# A helical minibinder against an ESAT-6-like protein

A tryptophan in the loop between two long helices marked one end of the site on the target, an ESAT-6-like protein from Actinomycetota. From there, a largely hydrophobic strip ran along the helices, bordered by charged residues. The starting binder, 85 residues long, laid its own two helices along this strip. All structures were computed, and the effect of each mutation was inferred from those predictions rather than measured.

Target sequence: MNGIRVTPEQLATLSGRLNSGSATIEGELRAMAGALAPLGTDWAGMAQQRFEMLWAEWQKSAEGLHQALTGIAQLLNQASINYAEAERQIAASFGRG

Starting binder: SDAEEALDLFERLHRRTRRLYMEQFDILHEAIAALPPGSPERAALGRALAEAREFLERDVARGDRRRDEVGAEMFEALRERARRS

Predicted structure:
């Protein structure tokens, strides 16, 4: 619209939002682990074993997605740095107006 | 019961994390749209987004089915135990 489609600050902000979302998800996983810990042995045996398998499977899937989102946030942060450098080089070439 | 509470906690966690993942994809789309077409940064984010989306679509659907199956098995085991007591 007014020429600038992307700014380093915008990209850095988006990277921070991704990291915050990933941290929130990670916090939910920890909160669940904490909530499960005091549950007693009333359900011990087959029922507990089945749930532990479900929980382990789900945690593994969540870890994979968390790692992917973290990598994307890192890529976006690197893009912010690259655009800040390019902007400085352009400004130096033409002088600031 | 503890089993019912555990499944209830898991259900709430699954629902909340699914919503949070969808919000993350909205942010990724915004970030990609902000980058110039053809830039190496946009291409890298696009590849990463495709991987994360494929993972989410496959594993969320599988997880829903797996959760229901395991839940039924858990409650059947508990009912069988109660009948023997």
């Amino acid at each position: 619209m007014n020429g600038i489609r992307v700014t380093p600050e915008q990209l850095a902000t988006l990277s921070g939002r991704l990291n915050s979302g990933s941290a929130t998800i990670e916090g939910e996983l920890r909160a669940m682990a904490g909530a499960l810990a005091p549950l007693g042995t009333d359900w011990a045996g087959m029922a507990q074993q089945r749930f532990e398998m479900l929980w382990a499977e789900w945690q593994k899937s969540a870890e994979g997605l968390h790692q992917a989102l973290t990598g994307i946030a890192q890529l976006l942060n690197q893009a912010s740095i690259n655009y800040a450098e390019a902007e400085r080089q352009i400004a130096a070439s033409f002088g600031r107006g | 019961s503890d089993a019912e509470e555990a499944l209830d906690l898991f259900e709430r966690l699954h629902r909340r994390t699914r919503r949070l993942y969808m919000e993350q994809f909205d942010i990724l789309h915004e970030a990609i749209a902000a980058l110039p077409p053809g830039s190496p940064e946009r291409a890298a984010l696009g590849r990463a987004l495709a991987e994360a989306r494929e993972f989410l679509e496959r594993d969320v659907a599988r997880g829903d089915r797996r959760r229901d199956e395991v839940g039924a098995e858990m409650f059947e085991a508990l009912r069988e135990r109660a009948r023997r007591s």

Every mutation was made in the binder, and each variant was compared with its parent, the best design up to that point.

## The middle of the strip and the target loop

Against the target, the p.Val60Thr variant was predicted to perform better than the starting design, and it became the parent. Neither valine nor the similarly shaped but more polar threonine made lasting contact with the target from this position in binder helix 2. The contacts did not explain the gain.

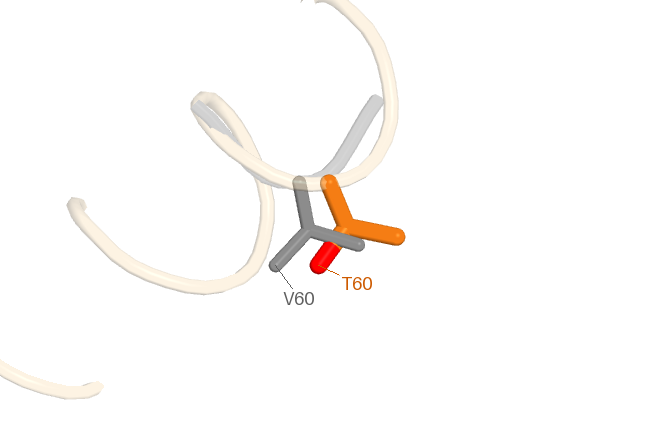
Close-up of p.Val60Thr, with the old side chain gray and the new one orange; target residues, blue in other close-ups, were too distant to draw. These views use one predicted model apiece and draw its polar contacts as dashes; the text follows the consensus of the predictions, so the two can differ.

Once p.Asp8Glu and p.Thr17Ile were made in helix 1, the modelled interaction was undermined, and both were dropped. Position 8 had no stable target contact with either residue. Binder Thr17 had only grazed the target, whereas isoleucine rested against target Glu28, Leu29 and Trp58. Binder Asp2 and Leu7 lost contacts with target Trp43 and Phe51, respectively, so the helix may have shifted.

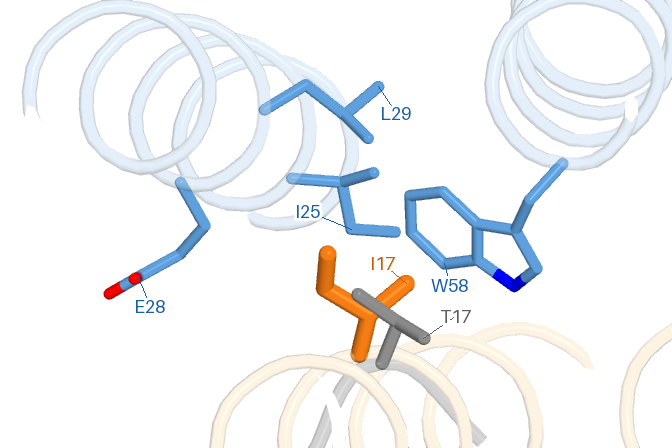
The p.Thr17Ile mutation beside target Ile25, Glu28, Leu29 and Trp58.

The p.Ala3Pro mutation left predicted binding about unchanged and was not kept. At the start of helix 1, proline lay against target Trp43 as alanine had. Nearby, binder Leu9 traded target Ala35 for Leu36.

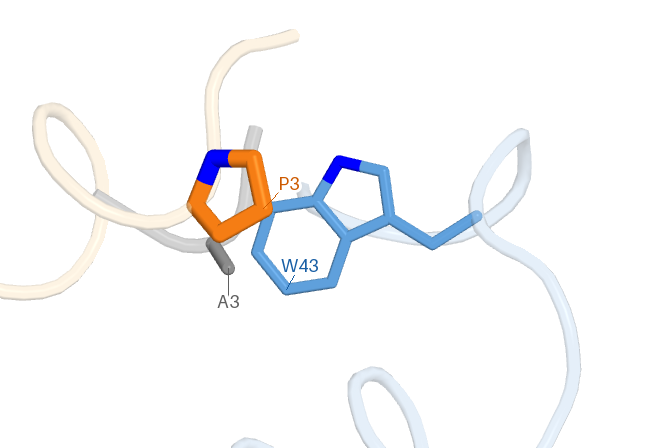
The p.Ala3Pro mutation next to target Trp43.

When p.Tyr21Arg and p.Val70Met were introduced, predicted binding was greatly weakened, and the parent stayed. In helix 1, Tyr21 had spanned target Ile25, Leu65 and Leu69, but arginine kept only Leu65. In helix 2, methionine retained valine's contact with target Leu54 and lost Arg50. Placing a charge in a hydrophobic patch was a plausible cause, although neither mutation was tried alone.

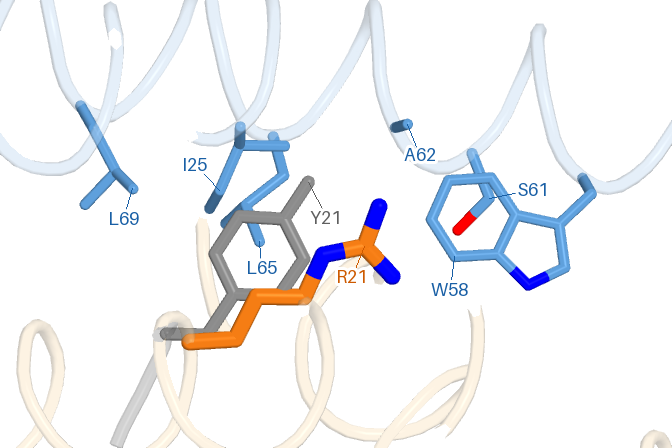
The p.Tyr21Arg mutation among target Ile25, Trp58, Leu65, Leu69 and their neighbours.

With p.His14Arg and p.Tyr21Phe, the binder's computed grip was tighter than before, and both were carried forward. Arg14 lay against target Trp58, which histidine had scarcely reached. Phe21 kept target Ile25, Leu65 and Leu69 and added Ala62 and His66. Arginine pairs well with aromatic rings, and removing a hydroxyl makes a ring easier to bury, so either helix 1 mutation could have helped.

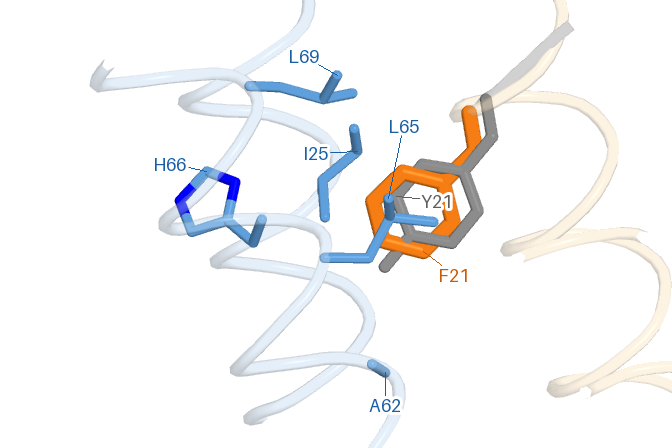
The p.Tyr21Phe mutation with target Ile25, Ala62, Leu65, His66 and Leu69.

## The target's aromatic cluster and neighbouring leucines

Carrying p.Leu7Ile, p.Phe10Ser, p.Ile32Leu and p.Glu73Asp, the binder formed a weaker predicted interaction than the parent, and the set was discarded. Phe10 in helix 1 had covered target Phe51, Leu54, Trp55 and Trp58, while serine reached only Leu36 and Phe51. Position 7 loosened against target Phe51, position 32 lost its marginal contacts, and Asp73 preserved the salt bridge to target Arg50. Removing the ring from this aromatic cluster seemed the likeliest cost.

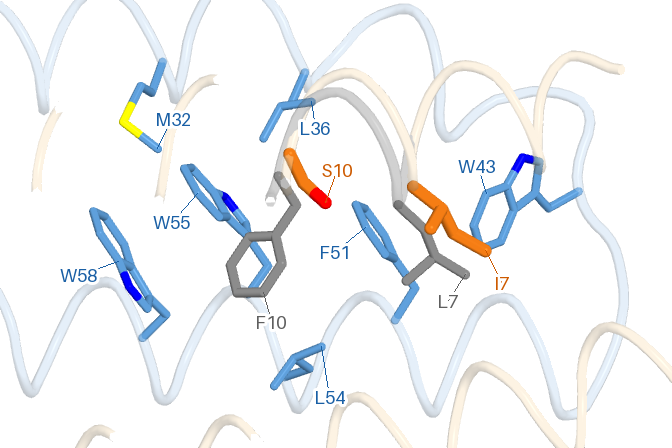
The p.Phe10Ser and p.Leu7Ile mutations with target residues including Trp43, Phe51, Trp55 and Trp58.

Tried again on the current parent, p.Ala3Pro was predicted to perform better against the target and was kept. Proline again took over alanine's contact with target Trp43, while binder Phe10 and Leu13 both gained target Leu36. Proline often suits the first turn of a helix, but its earlier neutral result suggested that any benefit depended on the rest of the sequence.

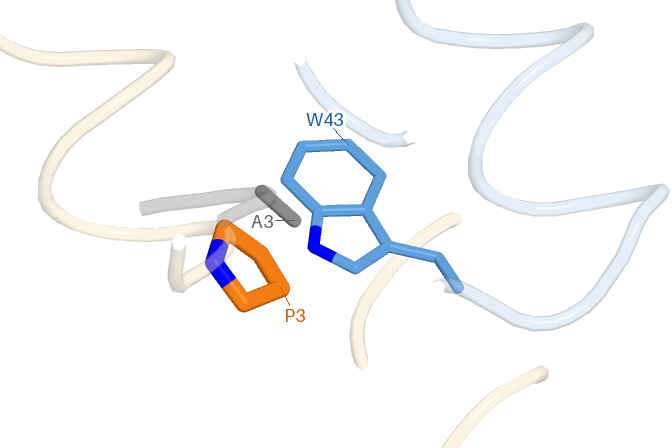
Target Trp43 beside the binder's p.Ala3Pro mutation.

Once p.Leu78Gln was made near the end of helix 2, the modelled interaction stayed much as in the parent, which was retained. Leucine had made no consistent contact. Glutamine touched target Trp43 and Ala47 and hydrogen-bonded to the backbone of target Ala44. That bond may simply have replaced one to water, for little net gain.

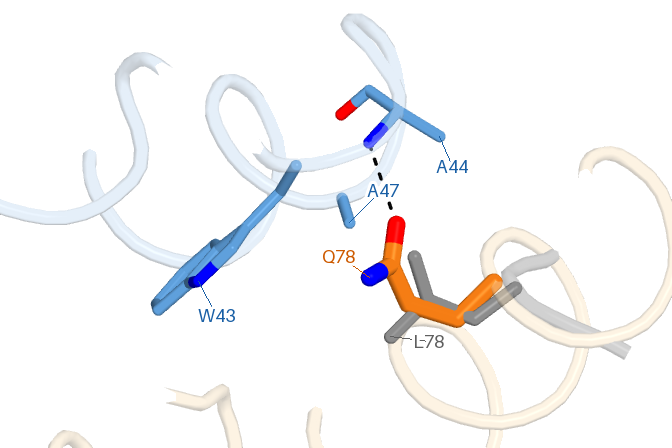
The p.Leu78Gln mutation with target Trp43, Ala44 and Ala47.

The p.Phe25Met mutation weakened predicted binding and was rejected. From helix 1, phenylalanine had leaned on target Leu65 and Leu69, whereas methionine found no stable partner. Binder Leu28 also lost target Ile72. A rigid ring apparently filled this space better than a flexible hydrophobic chain.

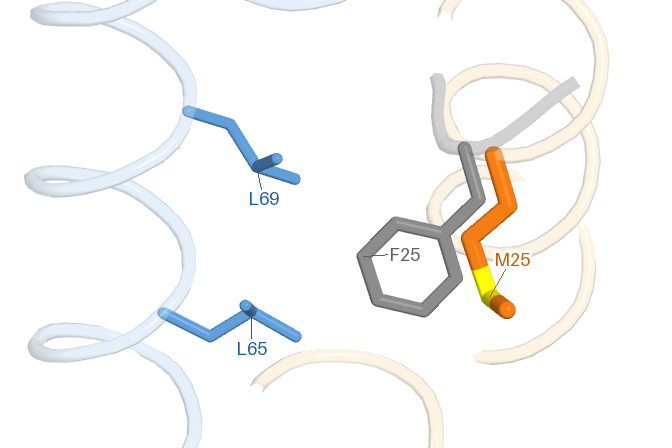
The p.Phe25Met mutation near target Leu65 and Leu69.

When p.Phe10His, p.Ile27Leu, p.Leu49Ile and p.Glu73Thr were introduced, computed binding was sharply weakened, and none was kept. His10 lost phenylalanine's contacts with target Met32 and Trp58, Leu27 lost target Leu14, and Thr73 still touched target Arg50 but could not form the salt bridge. Position 49 only brushed target Ile72 either way. The effects could not be separated, but a smaller, more polar residue at position 10 again accompanied a loss.

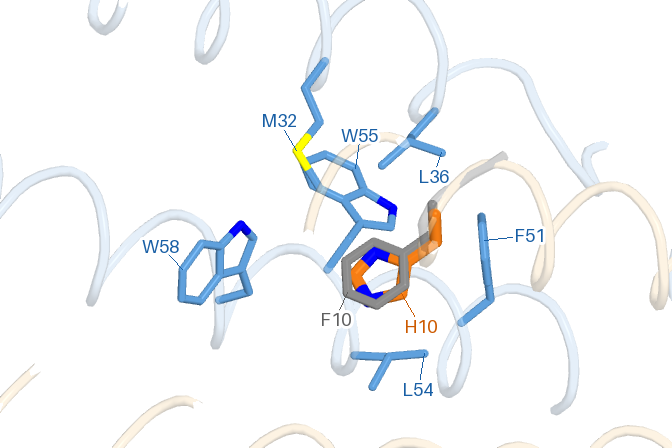
The p.Phe10His mutation amid target Met32, Leu36, Phe51, Leu54, Trp55 and Trp58.

## Target Ser61 and the binder's connecting loop

The p.Phe55Tyr variant's predicted grip was no tighter or looser than before, so the parent stood. Phenylalanine in helix 2 had rested on target Ser61 and Leu65. Tyrosine kept the leucine contact and hydrogen-bonded to the serine's side chain and backbone. The cost of stripping water from these polar groups may have offset the new bonds.

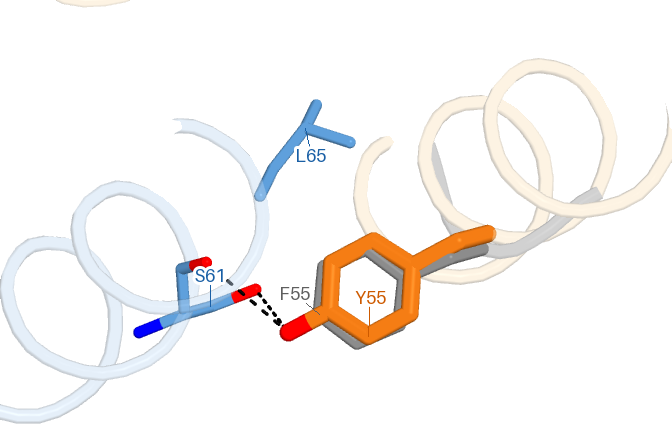
The p.Phe55Tyr mutation beside target Ser61 and Leu65.

Carrying p.Leu35Phe in the loop between its helices, the binder formed a modelled interaction that matched the parent's, and the mutation was set aside. Leucine had skimmed target Val6 and Ala79, while the larger ring settled against Leu76, Ala79 and Ser80. The contacts did not reveal why fuller packing brought no gain.

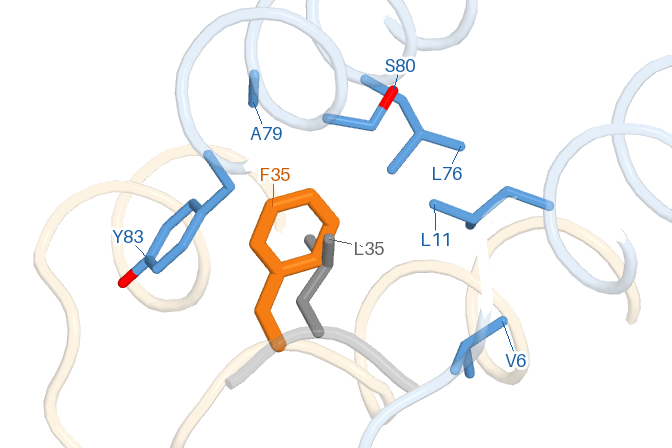
The p.Leu35Phe mutation with target Val6, Leu11, Leu76, Ala79, Ser80 and Tyr83.

Against the target, the p.Phe55His variant was predicted to perform on par with the parent and was not adopted. Like tyrosine, histidine kept target Leu65 and replaced simple packing on target Ser61 with hydrogen bonds. The position seemed to accept rings of varied polarity, provided they covered the leucine.

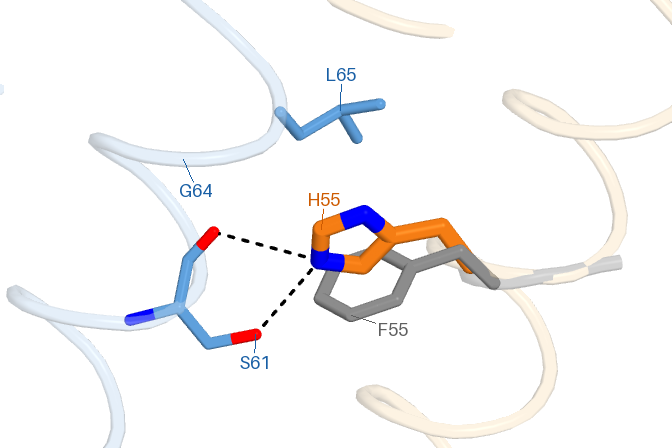
The p.Phe55His mutation beside target Ser61, Gly64 and Leu65.

Once p.Pro3Tyr, p.Thr17Asn, p.Ala31Met and p.Ala34Ile were made, the predicted interaction was undermined, and the parent was kept. These helix 1 positions largely held their target partners: Trp43 for position 3, Trp58 for 17, and Leu14 and Leu76 for 31. Ile34 met target Val6 more fully than alanine had, while binder Phe10 lost target Met32. Every new side chain was larger, which may have disturbed the fit, but the contacts singled out no cause.

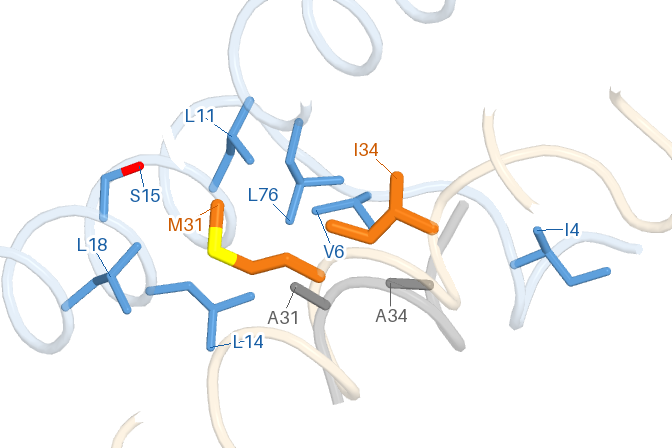
The p.Ala31Met and p.Ala34Ile mutations with target residues including Val6, Leu11, Leu14 and Leu76.

## Along the strip to its two ends

Together, p.Arg18Asp, p.Leu28Ile, p.Gly63His and p.Leu78Gln strengthened predicted binding, and all entered the parent. In helix 1, Asp18 largely gave up arginine's contact with target Trp58, and Ile28 kept target Leu18 and Ile72. In helix 2, His63 reached target Leu54 and Trp58, where glycine had offered nothing, and Gln78 again engaged target Trp43, Ala44 and Ala47. Because p.Leu78Gln alone had been neutral, the gain probably required another mutation. The new histidine ring was a reasonable candidate, though never isolated.

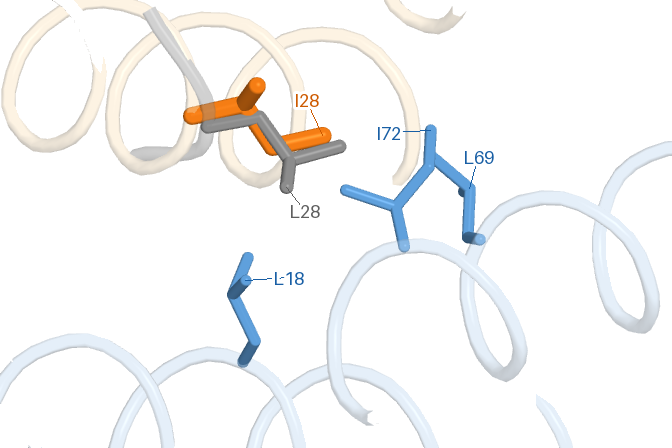
The p.Leu28Ile mutation with target Leu18, Leu69 and Ile72.

When p.Pro36Lys was introduced into the binder's loop, computed binding was left essentially unchanged, and proline stayed. Proline had sat against target Val6 and Tyr83, whereas lysine hydrogen-bonded to that tyrosine through its own backbone. Binder Glu41 lost its hold on the same tyrosine, so gains and losses may have cancelled.

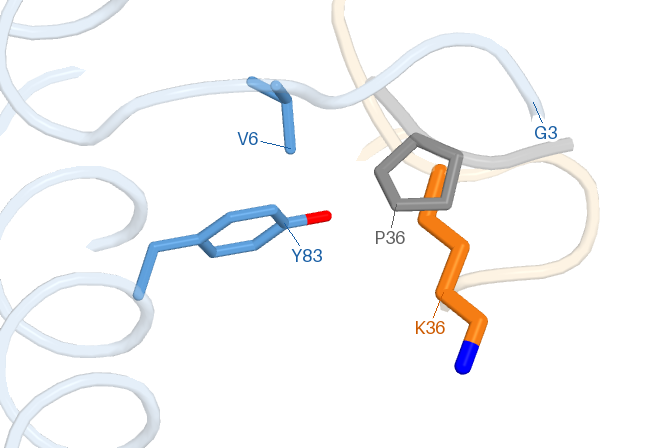
The p.Pro36Lys mutation near target Gly3, Val6 and Tyr83.

With p.Leu13Pro and p.Glu41Gln, the modelled grip was looser than before, and neither was retained. Pro13 kept target Met32 but lost Leu36. Gln41, early in helix 2, kept target Ala79 but lost both packing and hydrogen bonding with Tyr83. Proline in mid-helix disrupts backbone hydrogen bonding, so strain in helix 1 may have contributed alongside the lost contacts.

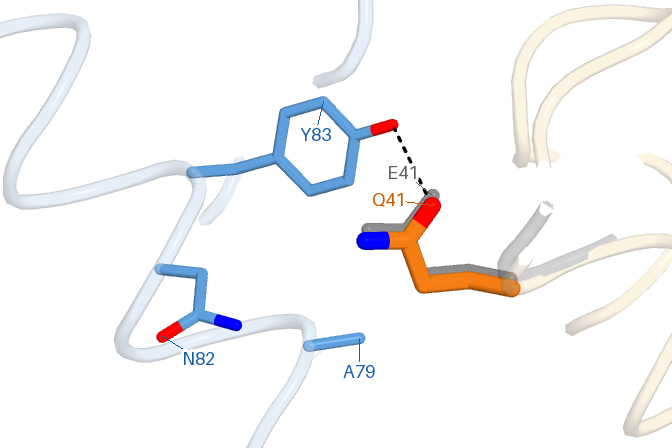
The p.Glu41Gln mutation with target Ala79, Asn82 and Tyr83.

Carrying p.Met74Ile in helix 2, the binder formed a predicted interaction about equal to that of the parent, which remained in place. Both side chains nestled against target Trp43, Ala47 and Phe51, suggesting that this hydrophobic patch accepted a straight or a branched chain.

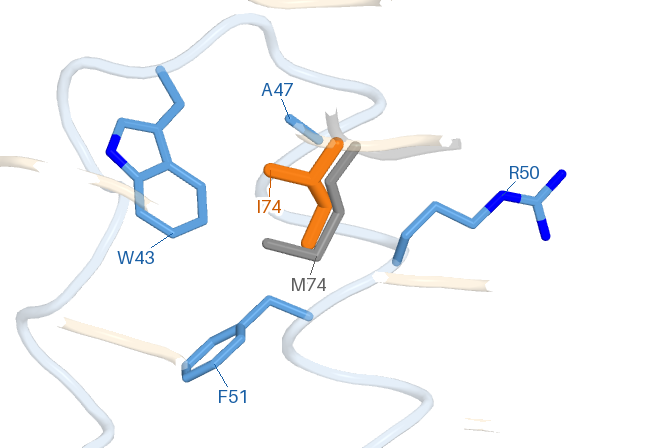
The p.Met74Ile mutation among target Trp43, Ala47, Arg50 and Phe51.

## The whole interface

The best design carried p.Ala3Pro, p.His14Arg, p.Arg18Asp, p.Tyr21Phe, p.Leu28Ile, p.Val60Thr, p.Gly63His and p.Leu78Gln. It was predicted to bind far better than the starting design, and its interface was modelled with confidence.

Final binder: SDPEEALDLFERLRRRTDRLFMEQFDIIHEAIAALPPGSPERAALGRALAEAREFLERDTARHDRRRDEVGAEMFEAQRERARRS

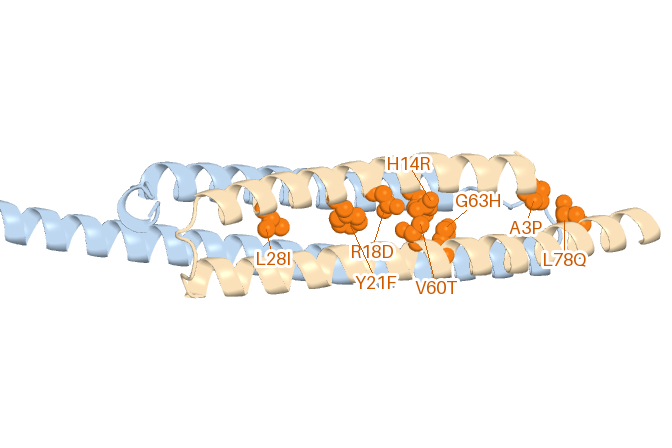
The final complex, with the target pale blue, the binder pale orange and side chains that differ from the start as orange spheres.

The predictions favored aromatic rings along the target's hydrophobic strip. Binder Phe10 sat among target Phe51, Trp55 and Trp58, while binder Phe21 and Phe25 covered the patch around target Leu65 and Leu69. Of these, only Phe25 was tested alone. Binder Arg14 and His63, both against target Trp58, arrived in improved variants. Aliphatic residues at binder positions 13, 27, 28, 45 and 74 extended the packing, and Pro3 against target Trp43 helped in one background.

At the edges, the favored design paired binder Arg16 with target Glu28, binder Glu30 with target Arg17, binder Arg62 and Arg66 with target Glu57, and binder Glu73 with target Arg50. None of these salt bridges was tested in isolation. Extra hydrogen bonds from binder positions 55 or 78, or a ring at 35, brought no predicted gain on their own.

The predictions argued against replacing binder Phe25 with methionine. Less certainly, because the mutations came in groups, they also disfavored smaller polar residues at position 10, a positive charge at 21, larger replacements for Thr17, and proline in the middle of helix 1.